# Designing a nanobody against ribosomal protein bS20

The target, small ribosomal subunit protein bS20 from Verrucomicrobiota: MANTKSAAKRSRQSLARAHQNRSVRTRLRTLQKRVHSTAKPDAEQIRSLISALDKAAKRGIIHRNAADRRKARLNAFIASGGRK

The starting nanobody: QVQLQESGGGLVQAGGSLRLSCAASGSISSNYSMGWYRQAPGKQREFVAISYRRYTFYAGSVKGRFTISRDNAKNTVYLQMNSLEPEDTAVYYCNVFDSSSNYWGQGTQVTVSA

This is the structural model for those sequences.
Amino acid sequence: MANTKSAAKRSRQSLARAHQNRSVRTRLRTLQKRVHSTAKPDAEQIRSLISALDKAAKRGIIHRNAADRRKARLNAFIASGGRK
Amino acid sequence: QVQLQESGGGLVQAGGSLRLSCAASGSISSNYSMGWYRQAPGKQREFVAISYRRYTFYAGSVKGRFTISRDNAKNTVYLQMNSLEPEDTAVYYCNVFDSSSNYWGQGTQVTVSA
Repeated sequence: MANTKSAAKRSRQSLARAHQNRSVRTRLRTLQKRVHSTAKPDAEQIRSLISALDKAAKRGIIHRNAADRRKARLNAFIASGGRK
Repeated sequence: QVQLQESGGGLVQAGGSLRLSCAASGSISSNYSMGWYRQAPGKQREFVAISYRRYTFYAGSVKGRFTISRDNAKNTVYLQMNSLEPEDTAVYYCNVFDSSSNYWGQGTQVTVSA
């Protein structure tokens, strides 16, 4: 092995990034579920979900296409008048 | 604290147009939303439109007839209301959502006569 300390450091950094990415994805799912469970989504819910999607896409945590699909779903949900 | 001033309401015949304005002043962050809600007599307040960053969203009942726009330099939101119908009669409220707080204007009356 070339350098055990360097390999261990890279492994810890990779695990930390994977954990952060999973945490962000979990938060996105939670925000989206909360919005779609609301009878009449409000400005806080809309702003929070859009902001989180844009931030995650900018960081490369989710693909831009996935962020765009989620925004299109939000737009359709709002146009339908929310959950009945 | 955020203060909101609406203007542009009034009486209009069906098929007509109105443009609402709402100026925000006070302590506002760089990451706020502005929007419009309305409340008809005897009904619950309902969502009309919201502007956040480059995104706009509309209630289905106004989509295609109403256009929200925003001048960030003036912290002002506009609602262009075209093809107005009597069912659009309501008090229209400006909303700002900033830093976990909602701010509301006093409202401006829009009345659409048949």

The site is mostly helical. Hydrophobic target residues A43, I46, I50, L74 and I78 lie among polar and charged ones, including E44, R47, S51, D54, K71 and N75.

All structures and outcomes here are computed predictions about the interface, not measurements. Numbering runs sequentially along each chain, without an antibody scheme. Mutations are always in the nanobody, and each variant is built from and compared with the incumbent, the best design so far.

## 1. Y55F/T56I/F97D

What follows from making two CDR2 side chains less polar and putting an acid in CDR3?

Prediction: Computed binding goes down, and the starting design stays. Its Y55 hydrogen-bonds to target D54 and K71, using a hydroxyl that phenylalanine lacks. Its T56 grazes target N75, and F97 rests against target A43, E44 and R47. The variant has no reliable placement, so no single loss can be blamed.

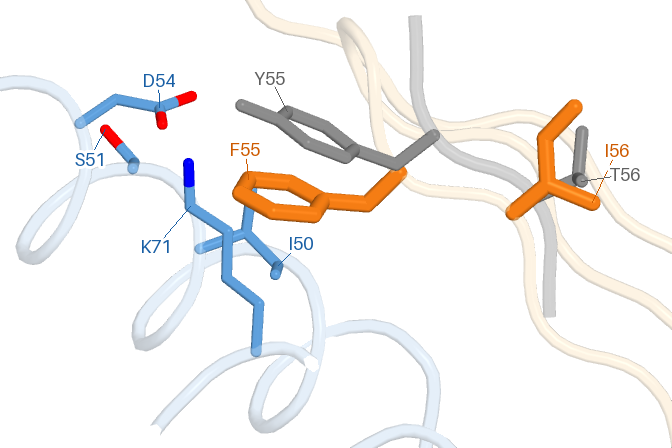
Y55F/T56I overlaid on the incumbent's pose near target I50, S51, D54 and K71, with old side chains gray, new ones orange and target residues blue. Dashes in these pictures mark polar contacts in a single prediction; the text follows the consensus of the predictions, so the two can differ.

## 2. F57A/F97D

Suppose the same acid accompanies a much smaller side chain in CDR2?

Prediction: This variant ranks worse. The incumbent's F57 covers a largely hydrophobic patch formed by target I46, I50, L74, N75 and I78. Removing this ring and F97 together may leave too little nonpolar contact, though the resulting pose is too uncertain to tell.

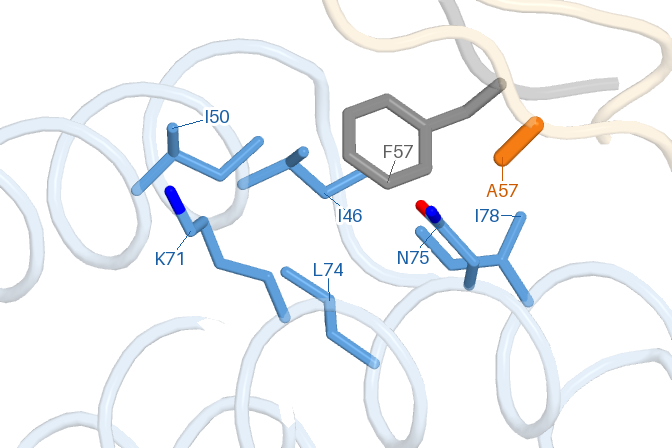
F57A beside target I46, I50, K71, L74, N75 and I78.

## 3. T56I/F97D

What if both CDR2 positions 55 and 57 keep their rings?

Prediction: The pair is predicted to weaken binding, again without a dependable pose. Suspicion falls on F97D, common to all three variants, since it removes a ring from beside target A43, E44 and R47. But it has not been tested alone.

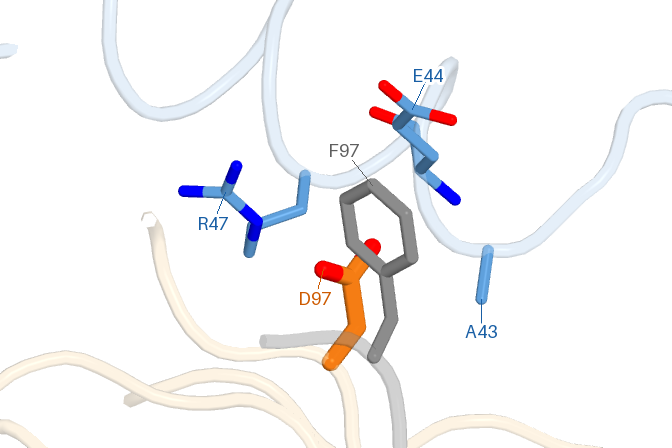
F97D with target A43, E44 and R47.

## 4. Y52H/D98P

How do histidine in CDR2 and proline in CDR3 fare?

Prediction: Computed binding falls, and the starting design remains the incumbent. Its Y52 leans on target R47 and I50, while D98 makes no lasting contact. Histidine offers less nonpolar surface and proline constrains the backbone. Either could explain why the variant cannot be placed with confidence.

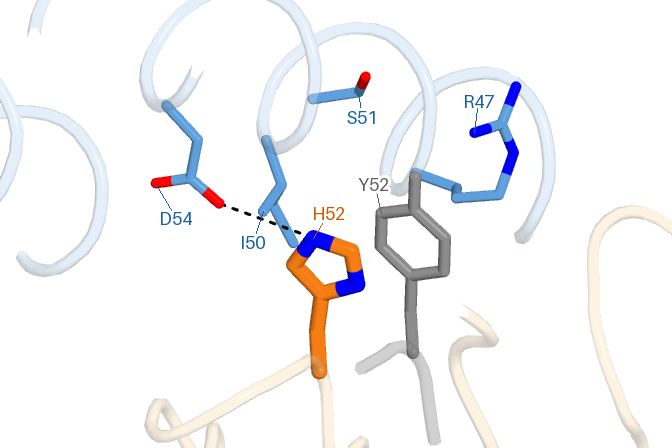
Y52H near target R47, I50, S51 and D54.

## 5. N31E/T56E

Does adding a glutamate to each of CDR1 and CDR2 matter?

Prediction: The ranking is essentially unchanged, so neither is kept. Binder position 31 retains its backbone hydrogen bond to target R47 but forms no salt bridge, and position 56 loses its faint touch on target N75. Neither new charge finds a steady partner.

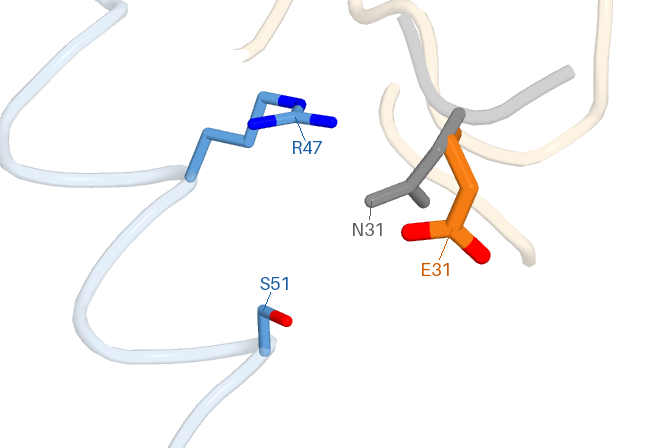
N31E beside target R47 and S51.

## 6. Y55F/F57A/S99G

What happens when two earlier CDR2 mutations meet, along with a glycine in CDR3?

Prediction: Computed binding rises sharply, and this variant becomes the incumbent. Binder F55 gives up tyrosine's hydrogen bonds and now lies against target I46, I50, K71, L74, N75 and I78, largely the patch F57 used to cover. The small A57 still touches target I78. Binder T56 gains a backbone hydrogen bond to target N75, and G99 brushes target R47.

A plausible reading is that alanine makes room and the ring at 55 moves in, which would explain why Y55F brings no gain in variant 1. None of the three mutations is isolated, however.

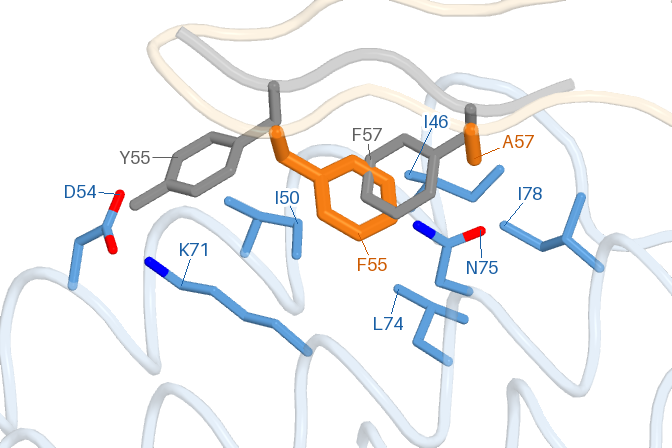
Y55F/F57A among target I46, I50, D54, K71, L74, N75 and I78.

## 7. Y52R/A57F

Within CDR2, what comes of arginine at 52 and a ring restored at 57?

Prediction: The variant ranks far worse and has no trustworthy pose. Binder Y52 had been lying against target R47, I50 and S51, so arginine brings like charges together. The restored F57 may also compete with F55 for the same patch.

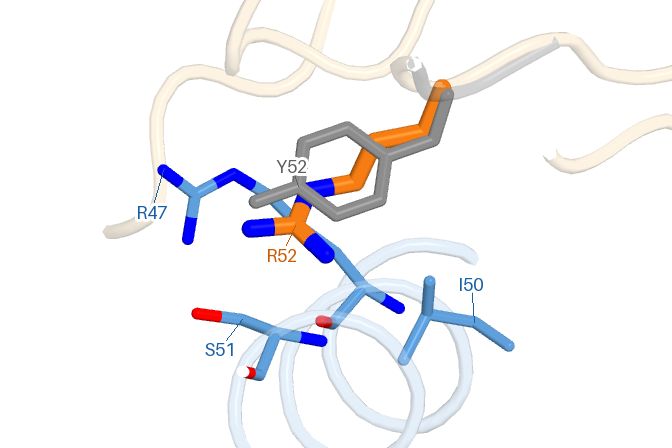
Y52R overlaid on the incumbent's pose near target R47, I50 and S51.

## 8. Y52Q/A59R

And a neutral glutamine at 52, with arginine farther along CDR2?

Prediction: These mutations are predicted to weaken binding greatly, and the pose is unresolved. Glutamine lacks the broad ring face that Y52 offers target R47 and I50. Binder A59 only skims target I78 and A79, where a long, charged side chain may fit poorly.

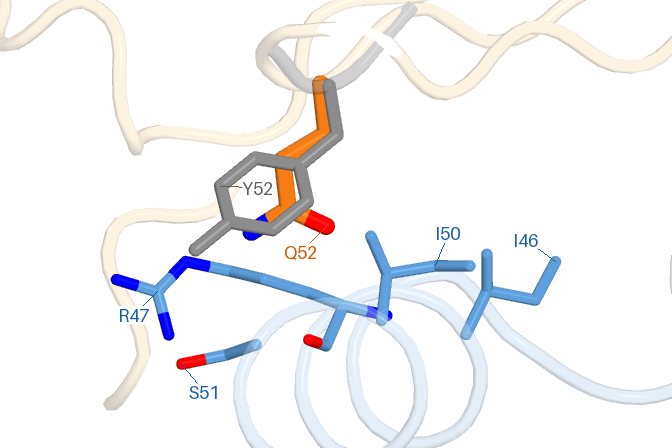
Y52Q overlaid on the incumbent's pose near target I46, R47, I50 and S51.

## 9. S33R/G99E

What about a positive charge in CDR1 and a negative one in CDR3?

Prediction: Computed binding drops steeply. Binder S33 and G99 both lightly touch target R47, and S33 also grazes target A43. Larger side chains may crowd this spot, and R33 could repel target R47, but the model settles on no clear arrangement.

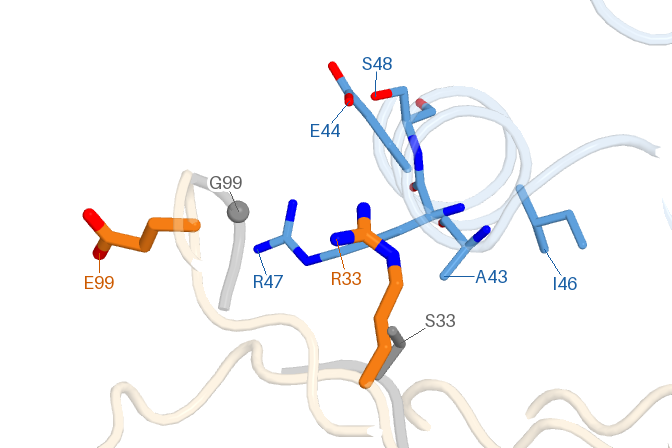
S33R/G99E overlaid on the incumbent's pose near target A43, E44, I46, R47 and S48.

## 10. N31D/T56I

How does aspartate in CDR1 combine with isoleucine in CDR2?

Prediction: The pair is predicted to strengthen binding, and both mutations join the incumbent. Binder D31 keeps the backbone hydrogen bond to target R47 and adds a salt bridge to it, which E31 does not make in variant 5. Binder I56 preserves the backbone bond to target N75. The new charge pair is the likelier cause, though isoleucine may contribute.

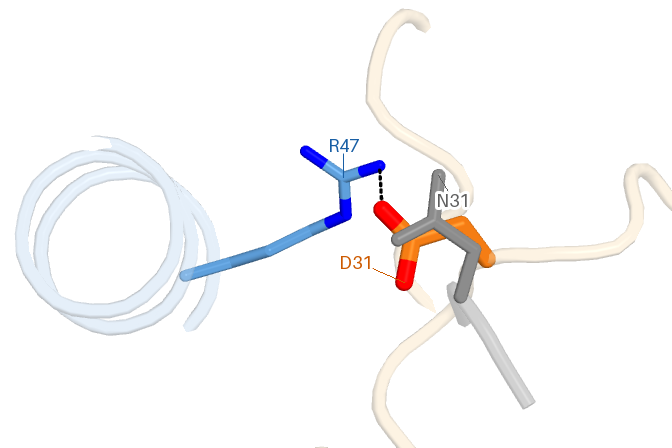
N31D with target R47.

## 11. R53N/F55Q

What is the effect of two amide side chains in CDR2?

Prediction: This design ranks much worse, with no credible pose. Asparagine cannot reproduce the salt bridge from binder R53 to target D54. Glutamine puts a polar group where F55 covers target I46, I50, L74 and I78. Both changes are plausibly costly.

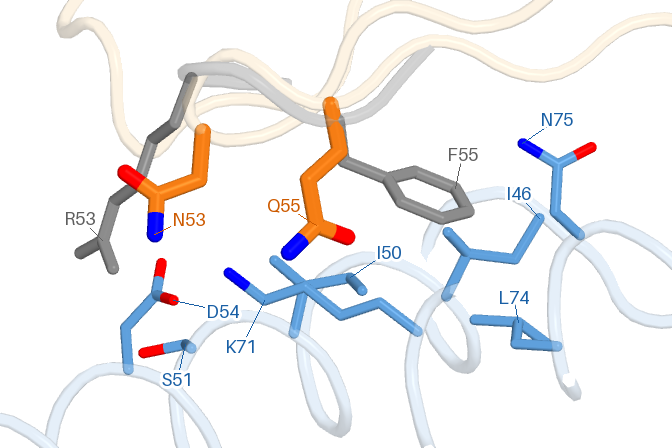
R53N/F55Q overlaid on the incumbent's pose near target I46, I50, S51, D54, K71, L74 and N75.

## 12. D31L/Y52M

Suppose CDR1 takes a leucine and CDR2 a methionine?

Prediction: Computed binding goes down a long way. Binder L31 loses both the salt bridge and the hydrogen bond to target R47, while M52 reaches target R47 and I50 but not S51. Elsewhere, binder R53 parts from target D54, and F97 from target A43 and E44. New contacts from binder S33 and N102 to target R47 apparently do not compensate.

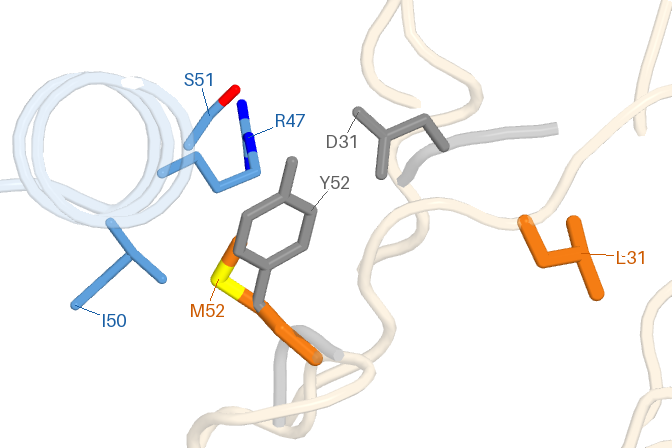
D31L/Y52M near target R47, I50 and S51.

## 13. D31G/I50L

How about glycine in CDR1 and a swap of isomers in CDR2?

Prediction: The ranking is far worse. Binder G31 retains the backbone bond to target R47 but cannot form the salt bridge. Binder L50 touches target A43 and I46, just as isoleucine does. The lost charge pair and altered branching may both matter, but the contacts do not fully explain so large a fall.

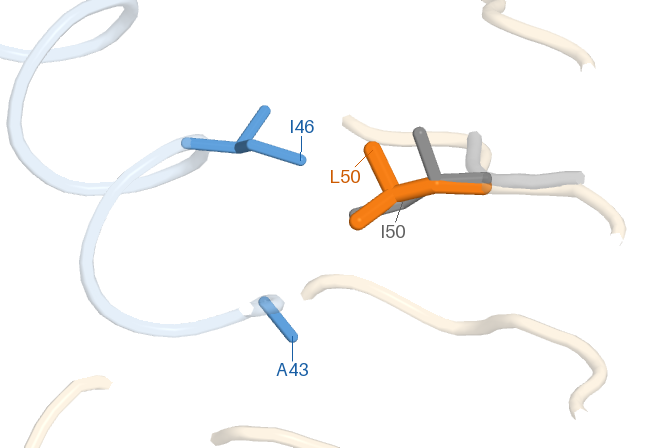
I50L beside target A43 and I46.

## 14. R53Y/F97N

What if CDR2 gains a ring while CDR3 gives one up?

Prediction: Binding is predicted to weaken considerably, and the pose becomes uncertain. Tyrosine removes the binder's positive charge beside target D54. Asparagine gives up F97's ring against target A43, E44 and R47 without offering a charge in exchange.

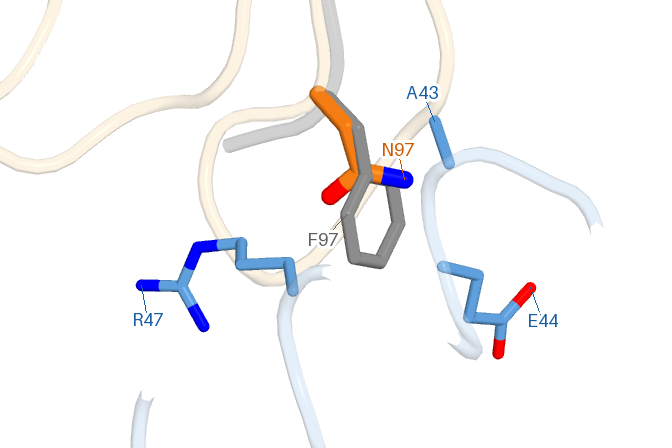
F97N overlaid on the incumbent's pose near target A43, E44 and R47.

## 15. F97D/G99V

How does F97D fare in the present incumbent, with valine nearby in CDR3?

Prediction: Computed binding goes up, making this the new incumbent. Binder D97 stays against target A43 and E44 and forms a salt bridge with target R47. Binder D98 adds a backbone hydrogen bond to that arginine, V99 only brushes it, and D31 loses both its bonds to it.

In effect, target R47 passes from CDR1 to CDR3. Since F97D also appears in three variants that rank worse, its value seems to depend on context, perhaps the rearranged CDR2 or V99.

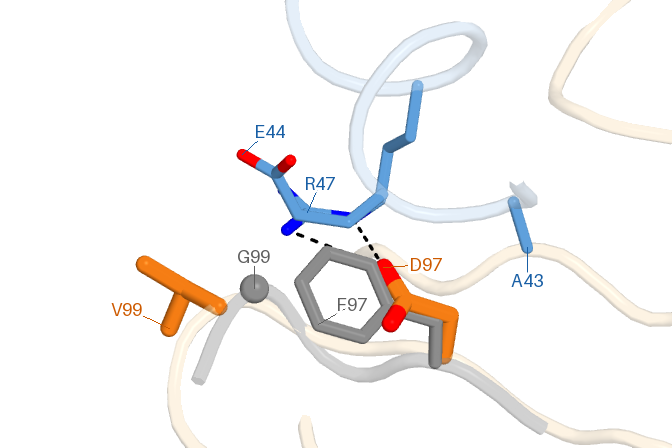
F97D/G99V with target A43, E44 and R47.

## 16. R53P/D97F

What follows if proline enters CDR2 and phenylalanine returns to CDR3?

Prediction: The variant ranks far worse and cannot be reliably positioned. In the incumbent, R53 touches target S51 and pairs with target D54, while D97 pairs with target R47. Neither replacement can make a salt bridge, and proline may also distort the loop.

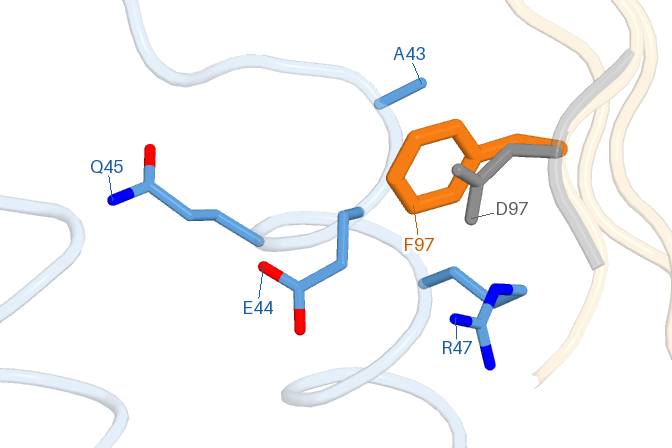
D97F overlaid on the incumbent's pose near target A43, E44, Q45 and R47.

## 17. Y52E/R53K

What do glutamate and lysine do at neighbouring CDR2 positions?

Prediction: Computed binding falls heavily, leaving no well-defined pose. Glutamate might attract target R47, but it removes the ring lying on target I50 and S51. Lysine keeps the charge facing target D54, with different reach and geometry. Their separate effects are unknown.

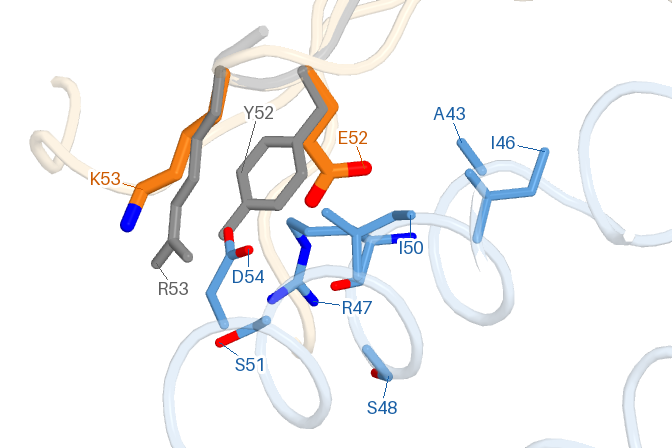
Y52E/R53K overlaid on the incumbent's pose near target A43, I46, R47, S48, I50, S51 and D54.

## 18. I56P/D97W/N102Q

How does proline in CDR2 combine with two larger side chains in CDR3?

Prediction: Together they are predicted to weaken binding markedly. Binder P56 keeps the backbone bond to target N75, and Q102 loses a slight contact with target A43. Binder W97 still meets target A43 and E44, but the salt bridge to target R47 disappears, as does D98's backbone bond. Releasing that arginine is the likeliest cause.

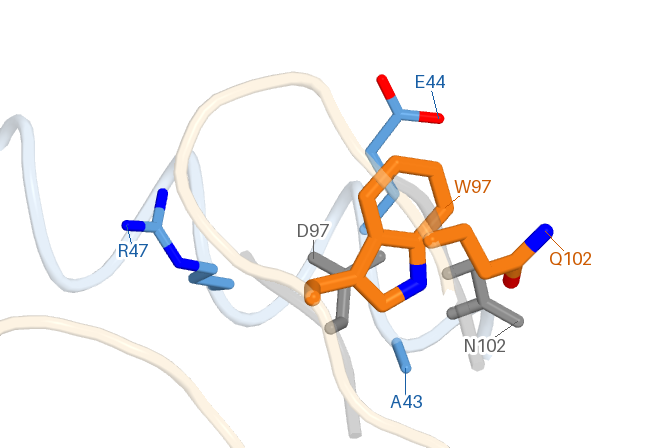
D97W/N102Q near target A43, E44 and R47.

## What this target wants

Variant 15 is the best design overall. It carries N31D/Y55F/T56I/F57A/F97D/S99V, has a confidently modelled interface, and ranks far better than the start.

Its sequence: QVQLQESGGGLVQAGGSLRLSCAASGSISSDYSMGWYRQAPGKQREFVAISYRRFIAYAGSVKGRFTISRDNAKNTVYLQMNSLEPEDTAVYYCNVDDVSSNYWGQGTQVTVSA

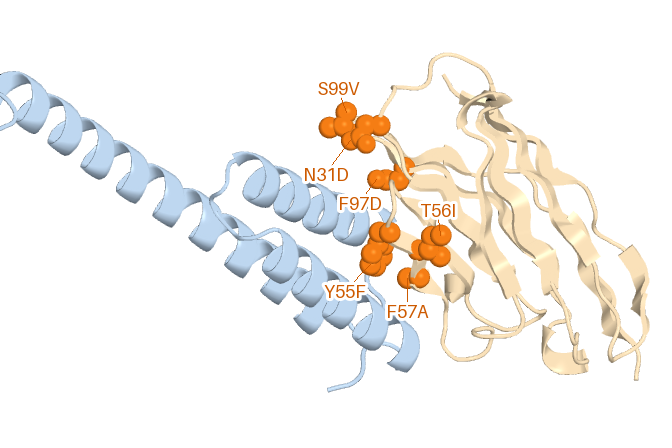
The whole final complex, with the target pale blue, the nanobody pale orange and side chains that differ from the start as orange spheres.

The predictions favor a nonpolar ring on the patch around target I46, I50, L74 and I78, best supplied by binder F55 with a small A57 nearby. Binder F47 and I50 extend the hydrophobic contact, and Y52 lays a ring against target R47, I50 and S51. Backbone hydrogen bonds from binder positions 56 and 60 hold target N75 and A79.

They also favor matched charges: binder R53 for target D54, and an aspartate for target R47. Position 31 can supply that acid, but the best design uses D97, supported by the backbone of D98.

The predictions argue against replacing binder Y52 or R53, making position 55 an amide, pairing F55 with F57, or removing the acid that holds target R47. Each caution rests on combined mutations, so judge any substitution together with its neighbours.